# Tuning a nanobody against a Bosea VbhA domain protein

The starting design is a nanobody that sits against helices of an antitoxin VbhA domain-containing protein from an unclassified Bosea.

Starting nanobody: QVQLVESGGGLVQVGGSLRLSCVVSGSIGSNYITGWYRQAPGKRREMVADIFSSGSTFYAGSVKGRFTISRDNAKKTSYLQMNNVKPEDTGVYYCRLLKGDSYWGQGTQVTVSS

Target: MDAMPFSSLSDPIEIARAQAALDQAWSEIERLGVTFHGAPEGERARAAQIVAGLMSQSVSDEELVRRVVTRFIDLRG

Predicted starting complex, target first:
């Protein structure tokens, strides 16, 4: 069964863009030293869900990363 | 314990310049995102500029090329240089800091007059 974070995307260019945004956003999230209640894999999956939800927005790759990071922090709680 | 204090707001003529400052008090280190948001009457608060601890900067499309964000980690201060201001830049400008949680300043009014 497909548990991949971007299984709803079929365009290889879109998948690559989503994965790059996740990698960049996660690196910044880790740099911030944010403490999470869940396991790291679960928190990264949550970040991936945020990326997927933002893919429909007409924004630059840089703005996508910014929105993922800020929404990830805001939606913690 | 962490507090953000904005300064530098006021009246500025269309086409003019203004520099906003945000000083962070408290023990927080330097690994944080900081930025500026603004809110005009009757509108939602919107992002203006962010600067990540990596040094990466981000701008709203409406200010790109006119505004510059910078930070001085030794002084725990961020700056928003506003050049070639327009009437639509009028609003309350808030400093934001992201580390674990979001922290917000009280805001400083910027009014662009013709």
């Amino acid at each position: 069964m497909d548990a991949m974070p971007f299984s709803s995307l079929s365009d290889p260019i879109e998948i690559a863009r989503a994965q790059a945004a996740l990698d960049q956003a996660w690196s910044e999230i880790e740099r911030l030293g944010v403490t999470f209640h869940g396991a790291p894999e679960g928190e990264r999956a949550r970040a991936a869900q945020i990326v997927a939800g933002l893919m429909s927005q007409s924004v630059s790759d840089e703005e996508l990363v910014r929105r993922v990071v800020t929404r990830f922090i805001d939606l913690r709680g | 314990q962490v507090q953000l204090v904005e300064s530098g707001g006021g009246l500025v003529q269309v086409g003019g310049s203004l520099r906003l400052s945000c000083v962070v008090s408290g023990s927080i280190g330097s690994n944080y995102i900081t930025g500026w948001y603004r809110q005009a009457p009757g509108k939602r608060r919107e992002m203006v500029a962010d600067i990540f601890s990596s040094g990466s900067t981000f701008y709203a499309g409406s200010v790109k090329g006119r505004f510059t964000i910078s930070r001085d980690n030794a002084k725990k201060t961020s700056y928003l240089q506003m050049n070639n201001v327009k009437p639509e830049d009028t609003g309350v400008y808030y400093c934001r800091l992201l580390k674990g949680d979001s922290y917000w300043g009280q805001g400083t009014q910027v009014t662009v007059s013709s």

Numbering is sequential along each chain, and target residues are always labelled as such. In CDR2, D50 forms a salt bridge with target R66, which F52, F58 and framework M47 surround. F52 and S53 meet target E28, and F58 reaches target E62. I33 in CDR1 rests on target L32. In CDR3, L98 lies against target T70 and I73, while R96 pairs with target D74.

All structures, and all verdicts on whether binding rises, falls or holds, are computed rather than measured. Each mutant is made from and compared with the reference, the best design so far.

## Mutant 1

Q: T34 in CDR1 has no stable contact, and G100 in CDR3 grazes target V34, I73 and R76. What do T34A and G100N do?

A: Predicted binding is about the same, so the reference stays. A34 makes no stable contact either. N100 meets target V34 and hydrogen-bonds with target T35 and R76, but these additions bring the pair no net benefit.

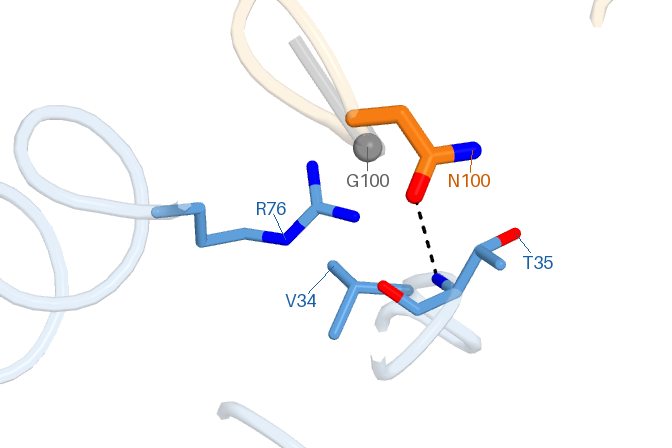
G100N, with the old side chain gray, the new one orange, and target V34, T35 and R76 blue. Each close-up shows one of several predicted models, with close polar atoms joined by dashes; only those that persist from model to model count as bonds in the text.

## Mutant 2

Q: F52 lies on target E28 and R66, F58 lies on target E62 and R66, and G100 makes only glancing contact. What follows from F52M, F58V and G100N?

A: A predicted gain makes this the reference. M52 adds target V69, V58 adds target E63, and N100 hydrogen-bonds with target T35 and R76. Nearby, Y37 bonds to target R66, S54 bonds to target E28, and S53 meets target R31. Smaller side chains may let CDR2 settle closer than two rigid rings do, though no substitution is isolated.

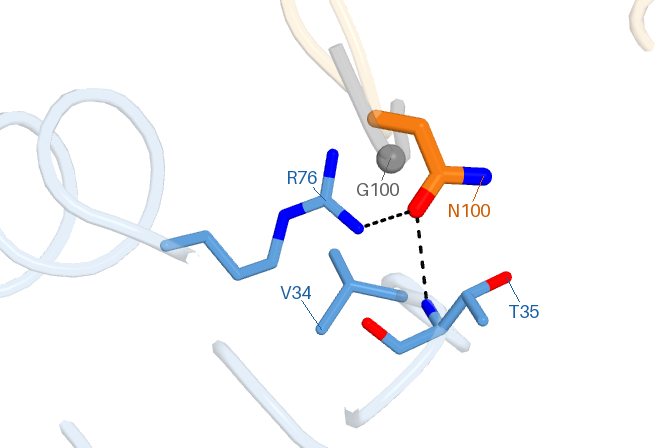
G100N beside target V34, T35 and R76.

## Mutant 3

Q: N31 in CDR1 brushes target R31 and L32. How does N31Y fare?

A: It gives a predicted loss and is dropped. Y31 lies against target E28, R31 and L32, hydrogen-bonding to the first two. However, S53 loses hydrogen bonds to target E28, and M52 leaves target V69. The ring seems to win its contacts at CDR2's expense.

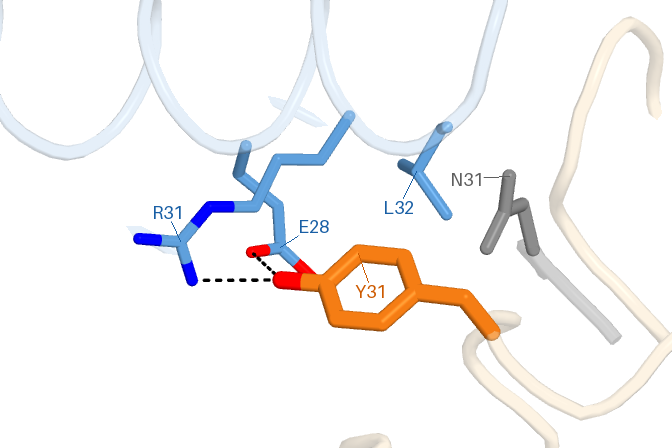
N31Y beside target E28, R31 and L32.

## Mutant 4

Q: S53 in CDR2 hydrogen-bonds with target E28 and rests on target R31 and L32. What happens when S53A removes its hydroxyl?

A: The result is a predicted gain and a new reference. A53 keeps the packing and the bond from its own backbone to target E28. The hydroxyl's bonding may not have repaid the cost of shedding water, making a methyl group the better fit.

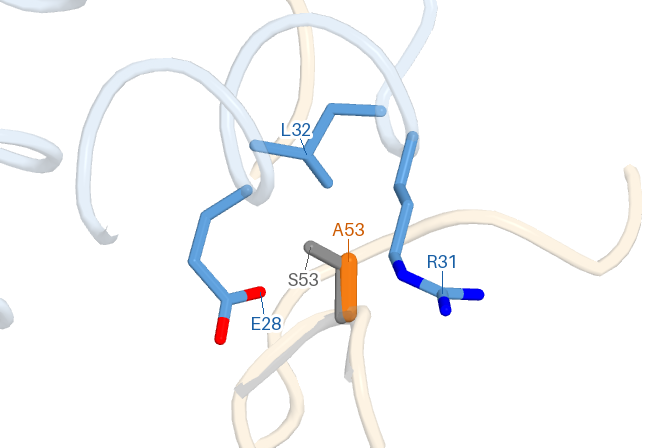
S53A beside target E28, R31 and L32.

## Mutant 5

Q: Y32 in CDR1 grazes target L32. In CDR2, A53 meets target E28, R31 and L32, and S56 has no lasting contact. What do Y32N, A53V and S56Y bring?

A: They bring a large predicted loss and are discarded. N32 and V53 keep the old contacts, while Y56 adds target Q24 and E62, so the contacts do not explain it. Crowding by the branched valine is one possibility.

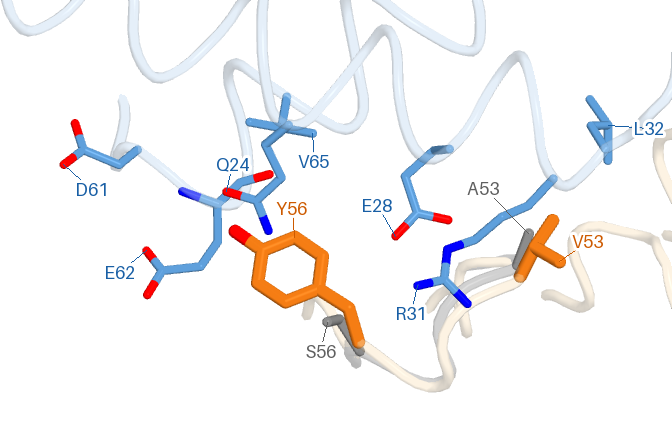
A53V and S56Y among target residues including Q24, E28, R31, L32 and E62.

## Mutant 6

Q: D50 pairs with target R66, and N100 hydrogen-bonds with target T35 and R76. What is the effect of D50N with N100S?

A: The predicted loss is large, and the reference stands. No reliable binding pose emerges. Asparagine resembles aspartate in shape but lacks its charge, so the broken salt bridge is a likely cause, although this mutant cannot separate the two substitutions.

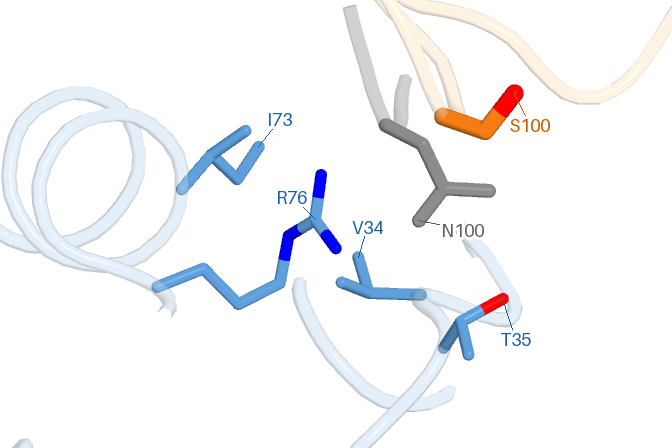
N100S laid onto the reference pose, near target V34, T35, I73 and R76.

## Mutant 7

Q: D50 holds target R66, L98 covers target T70 and I73, and N100 bonds to target T35 and R76. How do D50T, L98S and N100I fare?

A: A large predicted loss rules them out, and the nanobody cannot be placed with confidence. A charge, a hydrophobic contact and a hydrogen-bonding side chain disappear together, and any of them could matter.

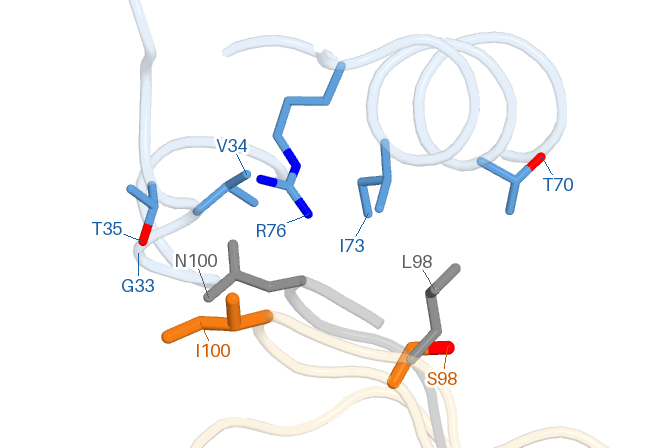
N100I and L98S laid onto the reference pose, near target T35, T70, I73 and R76.

## Mutant 8

Q: T34 has no stable contact, M52 touches target E28, R66 and V69, and V58 touches target E62, E63 and R66. What comes of T34A, M52F and V58F?

A: The mutant shows a large predicted loss and is set aside. F52 keeps methionine's partners, but F58 misses target E63. A53 and S54 lose their backbone bonds to target E28, and A53 leaves target L32. The restored rings may push CDR2 out of position.

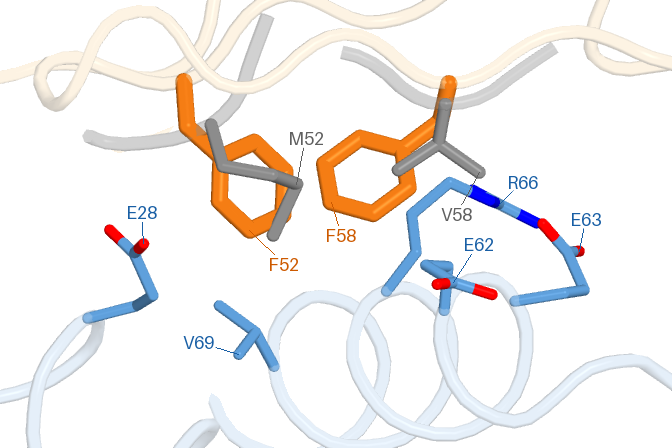
M52F and V58F beside target E28, E62, E63, R66 and V69.

## Mutant 9

Q: I33 in CDR1 rests on target L32. What does I33V change?

A: Predicted binding holds steady, and I33 stays. Valine still reaches target L32, suggesting that the extra carbon is dispensable. R96 comes near the likewise positive target R66 without an evident net cost.

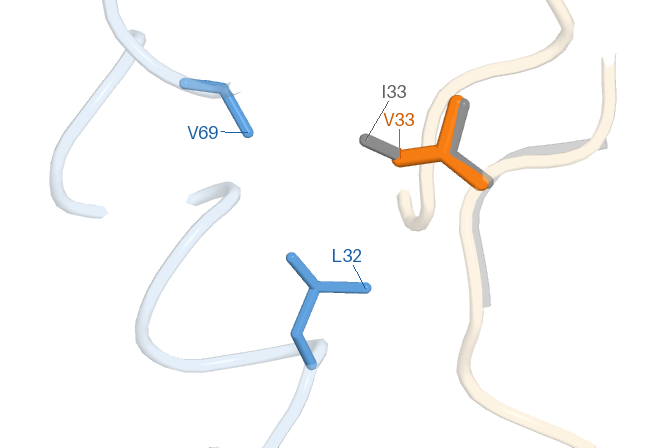
I33V beside target L32 and V69.

## Mutant 10

Q: In CDR3, L98 covers target T70 and I73, K99 skims target L32, G33, V34 and I73, and N100 bonds to target T35 and R76. What about L98W, K99V and N100M?

A: The reference is kept, as these cause a large predicted loss with no dependable pose. Tryptophan may be too bulky for leucine's place, or the loop may need its polar side chains.

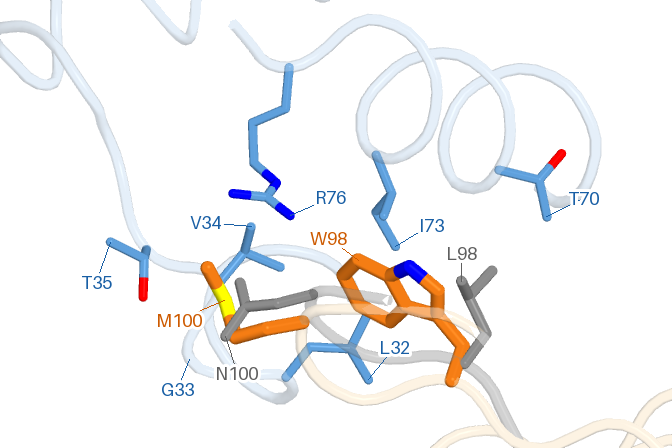
L98W and N100M laid onto the reference pose, near target T35, T70, I73 and R76.

## Mutant 11

Q: G29 and T34 in CDR1 lack lasting contacts, while M52 touches target E28, R66 and V69. What do G29S, T34A and M52F do?

A: They produce a large predicted loss and are not kept. S29 and A34 stay unengaged. N100 gains target V34, but F52 misses target V69, A53 leaves target L32, and the backbone bonds from A53 and S54 to target E28 vanish. This echoes mutant 8 and suggests that the ring disturbs CDR2, though both also carry T34A.

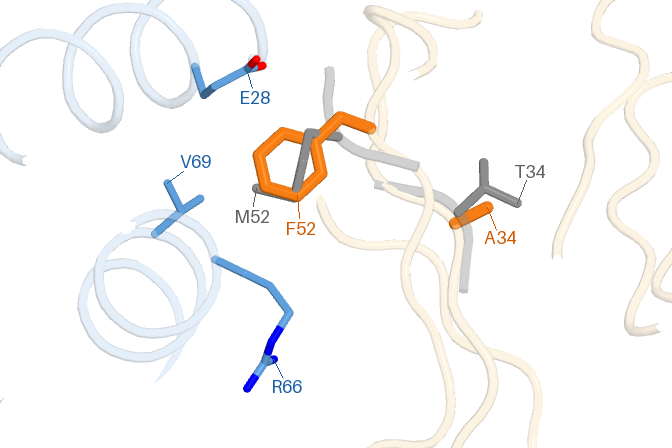
M52F and T34A, with target E28, R66 and V69.

## Mutant 12

Q: S30 in CDR1 and T57 in CDR2 have no stable partners, and M52 lies on target E28, R66 and V69. How do S30N, M52F and T57L perform?

A: A large predicted loss leaves the reference in place. N30 and L57 find no partners, F52 trades target V69 for V65, V58 loses target E63, and R96 nears target R66. M52F is the common thread with mutants 8 and 11, so flexible methionine probably fits better, although the substitution is not tested alone.

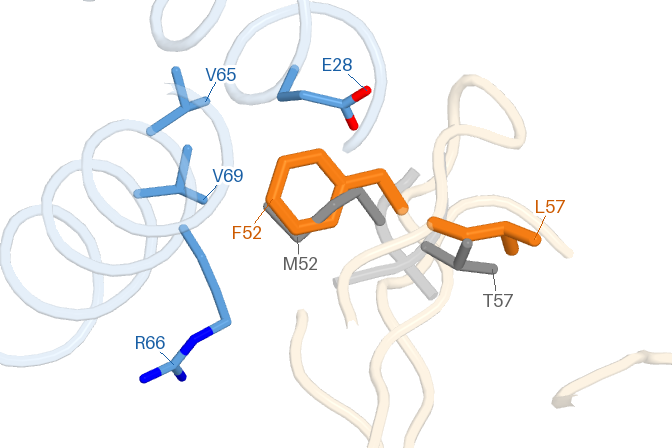
M52F and T57L, with target E28, V65, R66 and V69.

## Mutant 13

Q: S30 in CDR1 makes no lasting contact. Does S30D alter binding?

A: No appreciable change is predicted, and S30 stays. Aspartate also finds no partner, which probably explains why its charge is tolerated.

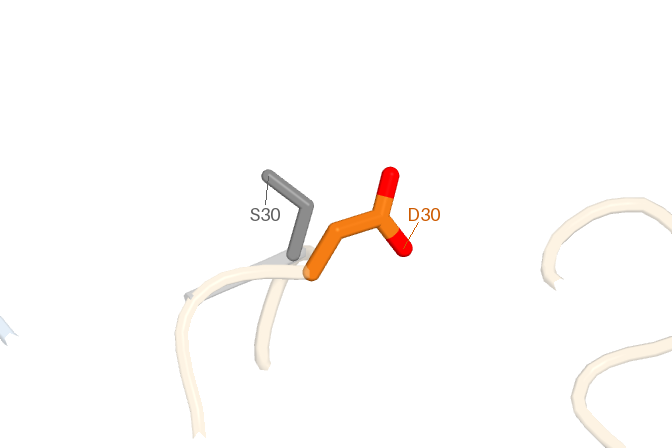
S30D, with no target residue close enough to draw.

## Mutant 14

Q: S54 bonds to target E28 and rests on target R31, V58 touches target E62, E63 and R66, and K99 skims the surface around target V34. What follows from S54R, V58N and K99F?

A: The mutant is dropped after a large predicted loss, with no trustworthy pose to inspect. Arginine may crowd the CDR2 turn and asparagine may weaken valine's packing, but K99F could also contribute.

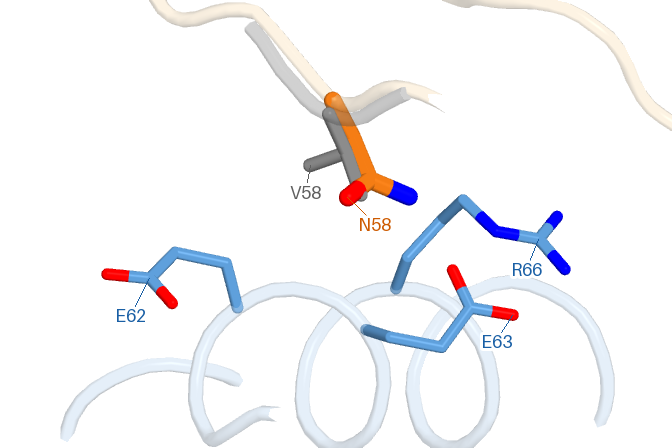
V58N laid onto the reference pose, near target E62, E63 and R66.

## Mutant 15

Q: D50 forms a salt bridge with target R66. What does D50N do alone?

A: It suffices for a large predicted loss and leaves the pose uncertain, so D50 stays. Since size hardly changes, the negative charge facing target R66 appears essential. Its removal could also account for mutants 6 and 7.

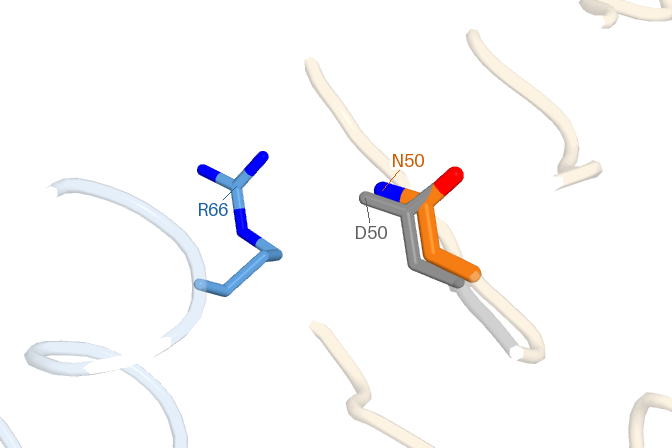
D50N laid onto the reference pose, beside target R66.

## Mutant 16

Q: Y32 grazes target L32, N100 bonds to target T35 and R76, and D101 in CDR3 brushes target R76. What do Y32W, N100S and D101G yield?

A: Predicted binding is essentially level, and the reference remains. W32 still grazes target L32, G101 brushes target I73, and S100 keeps only its backbone bond to target R76. K99 gains target L32 and V34, while V58 loses target E63. The N100 side chain seems dispensable, unless the other changes compensate.

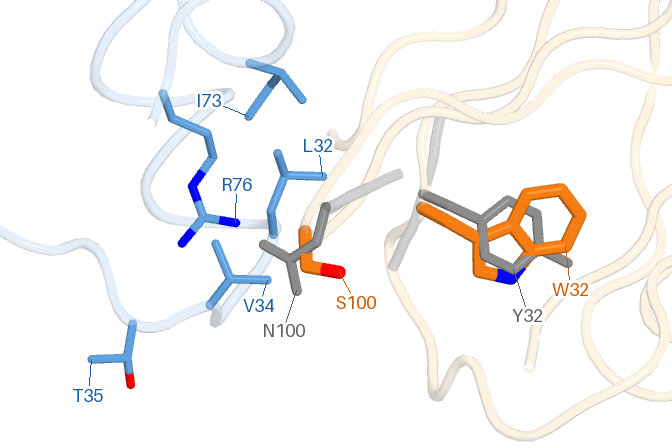
N100S and Y32W, with target L32, V34, T35, I73 and R76.

## Mutant 17

Q: D50 pairs with target R66, L98 covers target T70 and I73, and N100 bonds to target T35 and R76. What results from D50S, L98Y and N100D?

A: There is a large predicted loss, and none is kept. The nanobody adopts a different pose, with S50 on target P12, Y98 on target I13, A16 and R17, and D100 just reaching target D61. Losing the salt bridge plausibly releases it from the original site.

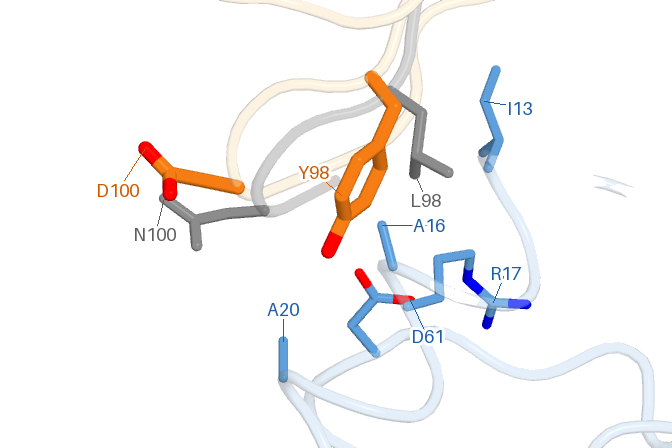
L98Y and N100D, with the old binder laid onto the new pose, near target I13, A16, R17, A20 and D61.

## Mutant 18

Q: G29 in CDR1 has no stable contact, and D101 brushes target R76. What do G29D and D101R do?

A: They give a predicted gain and become part of the reference. D29 has no steady partner, and R101 grazes target I73 and D74. I33 and L98 gain target V69, while R96 nears target R66. A53 leaves target L32, and N100 loses its packing on target R76 and its bond to the backbone of target T35. A positive charge may suit nearby target D74, and the added hydrophobic packing may help, but neither substitution can be credited alone.

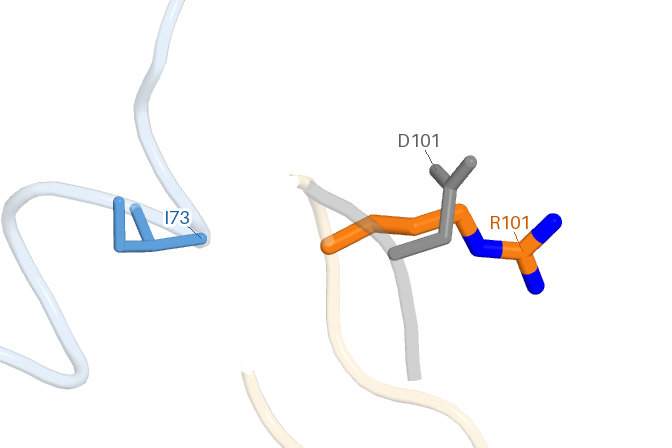
D101R beside target I73.

## What this target wants

The best design is mutant 18, which carries G29D, F52M, S53A, F58V, G100N and D101R. It shows a large predicted gain over the start, with a confidently modelled interface.

Final nanobody: QVQLVESGGGLVQVGGSLRLSCVVSGSIDSNYITGWYRQAPGKRREMVADIMASGSTVYAGSVKGRFTISRDNAKKTSYLQMNNVKPEDTGVYYCRLLKNRSYWGQGTQVTVSS

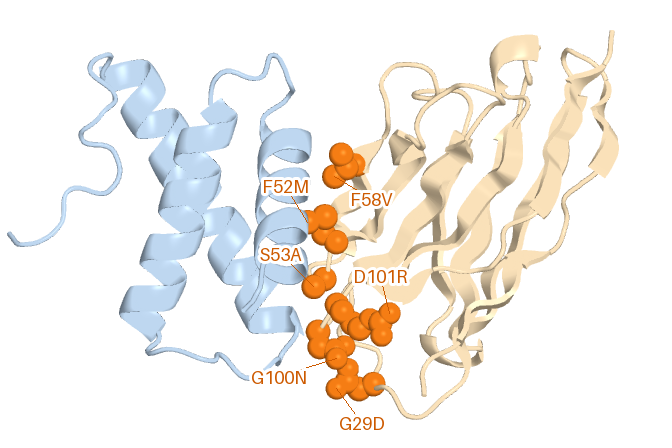
The final complex, with the target pale blue, the binder pale orange and side chains that differ from the start as orange spheres.

The predictions most clearly favor aspartate at binder position 50, facing target R66, which Y37 and M47 also contact. Around it they favor flexible M52, compact V58, and small A53 and S54, whose backbones bond to target E28. Aliphatic side chains at 33 and 98 together cover target L32, V69, T70 and I73, with valine also tolerated at 33. Positions 30, 100 and 101 appear more forgiving.

The predictions argue against neutralizing D50 or placing tyrosine at 31 and, less directly, against aromatic rings at 52, 58 or 98. Extra contacts seem to be worth little when they unseat CDR2.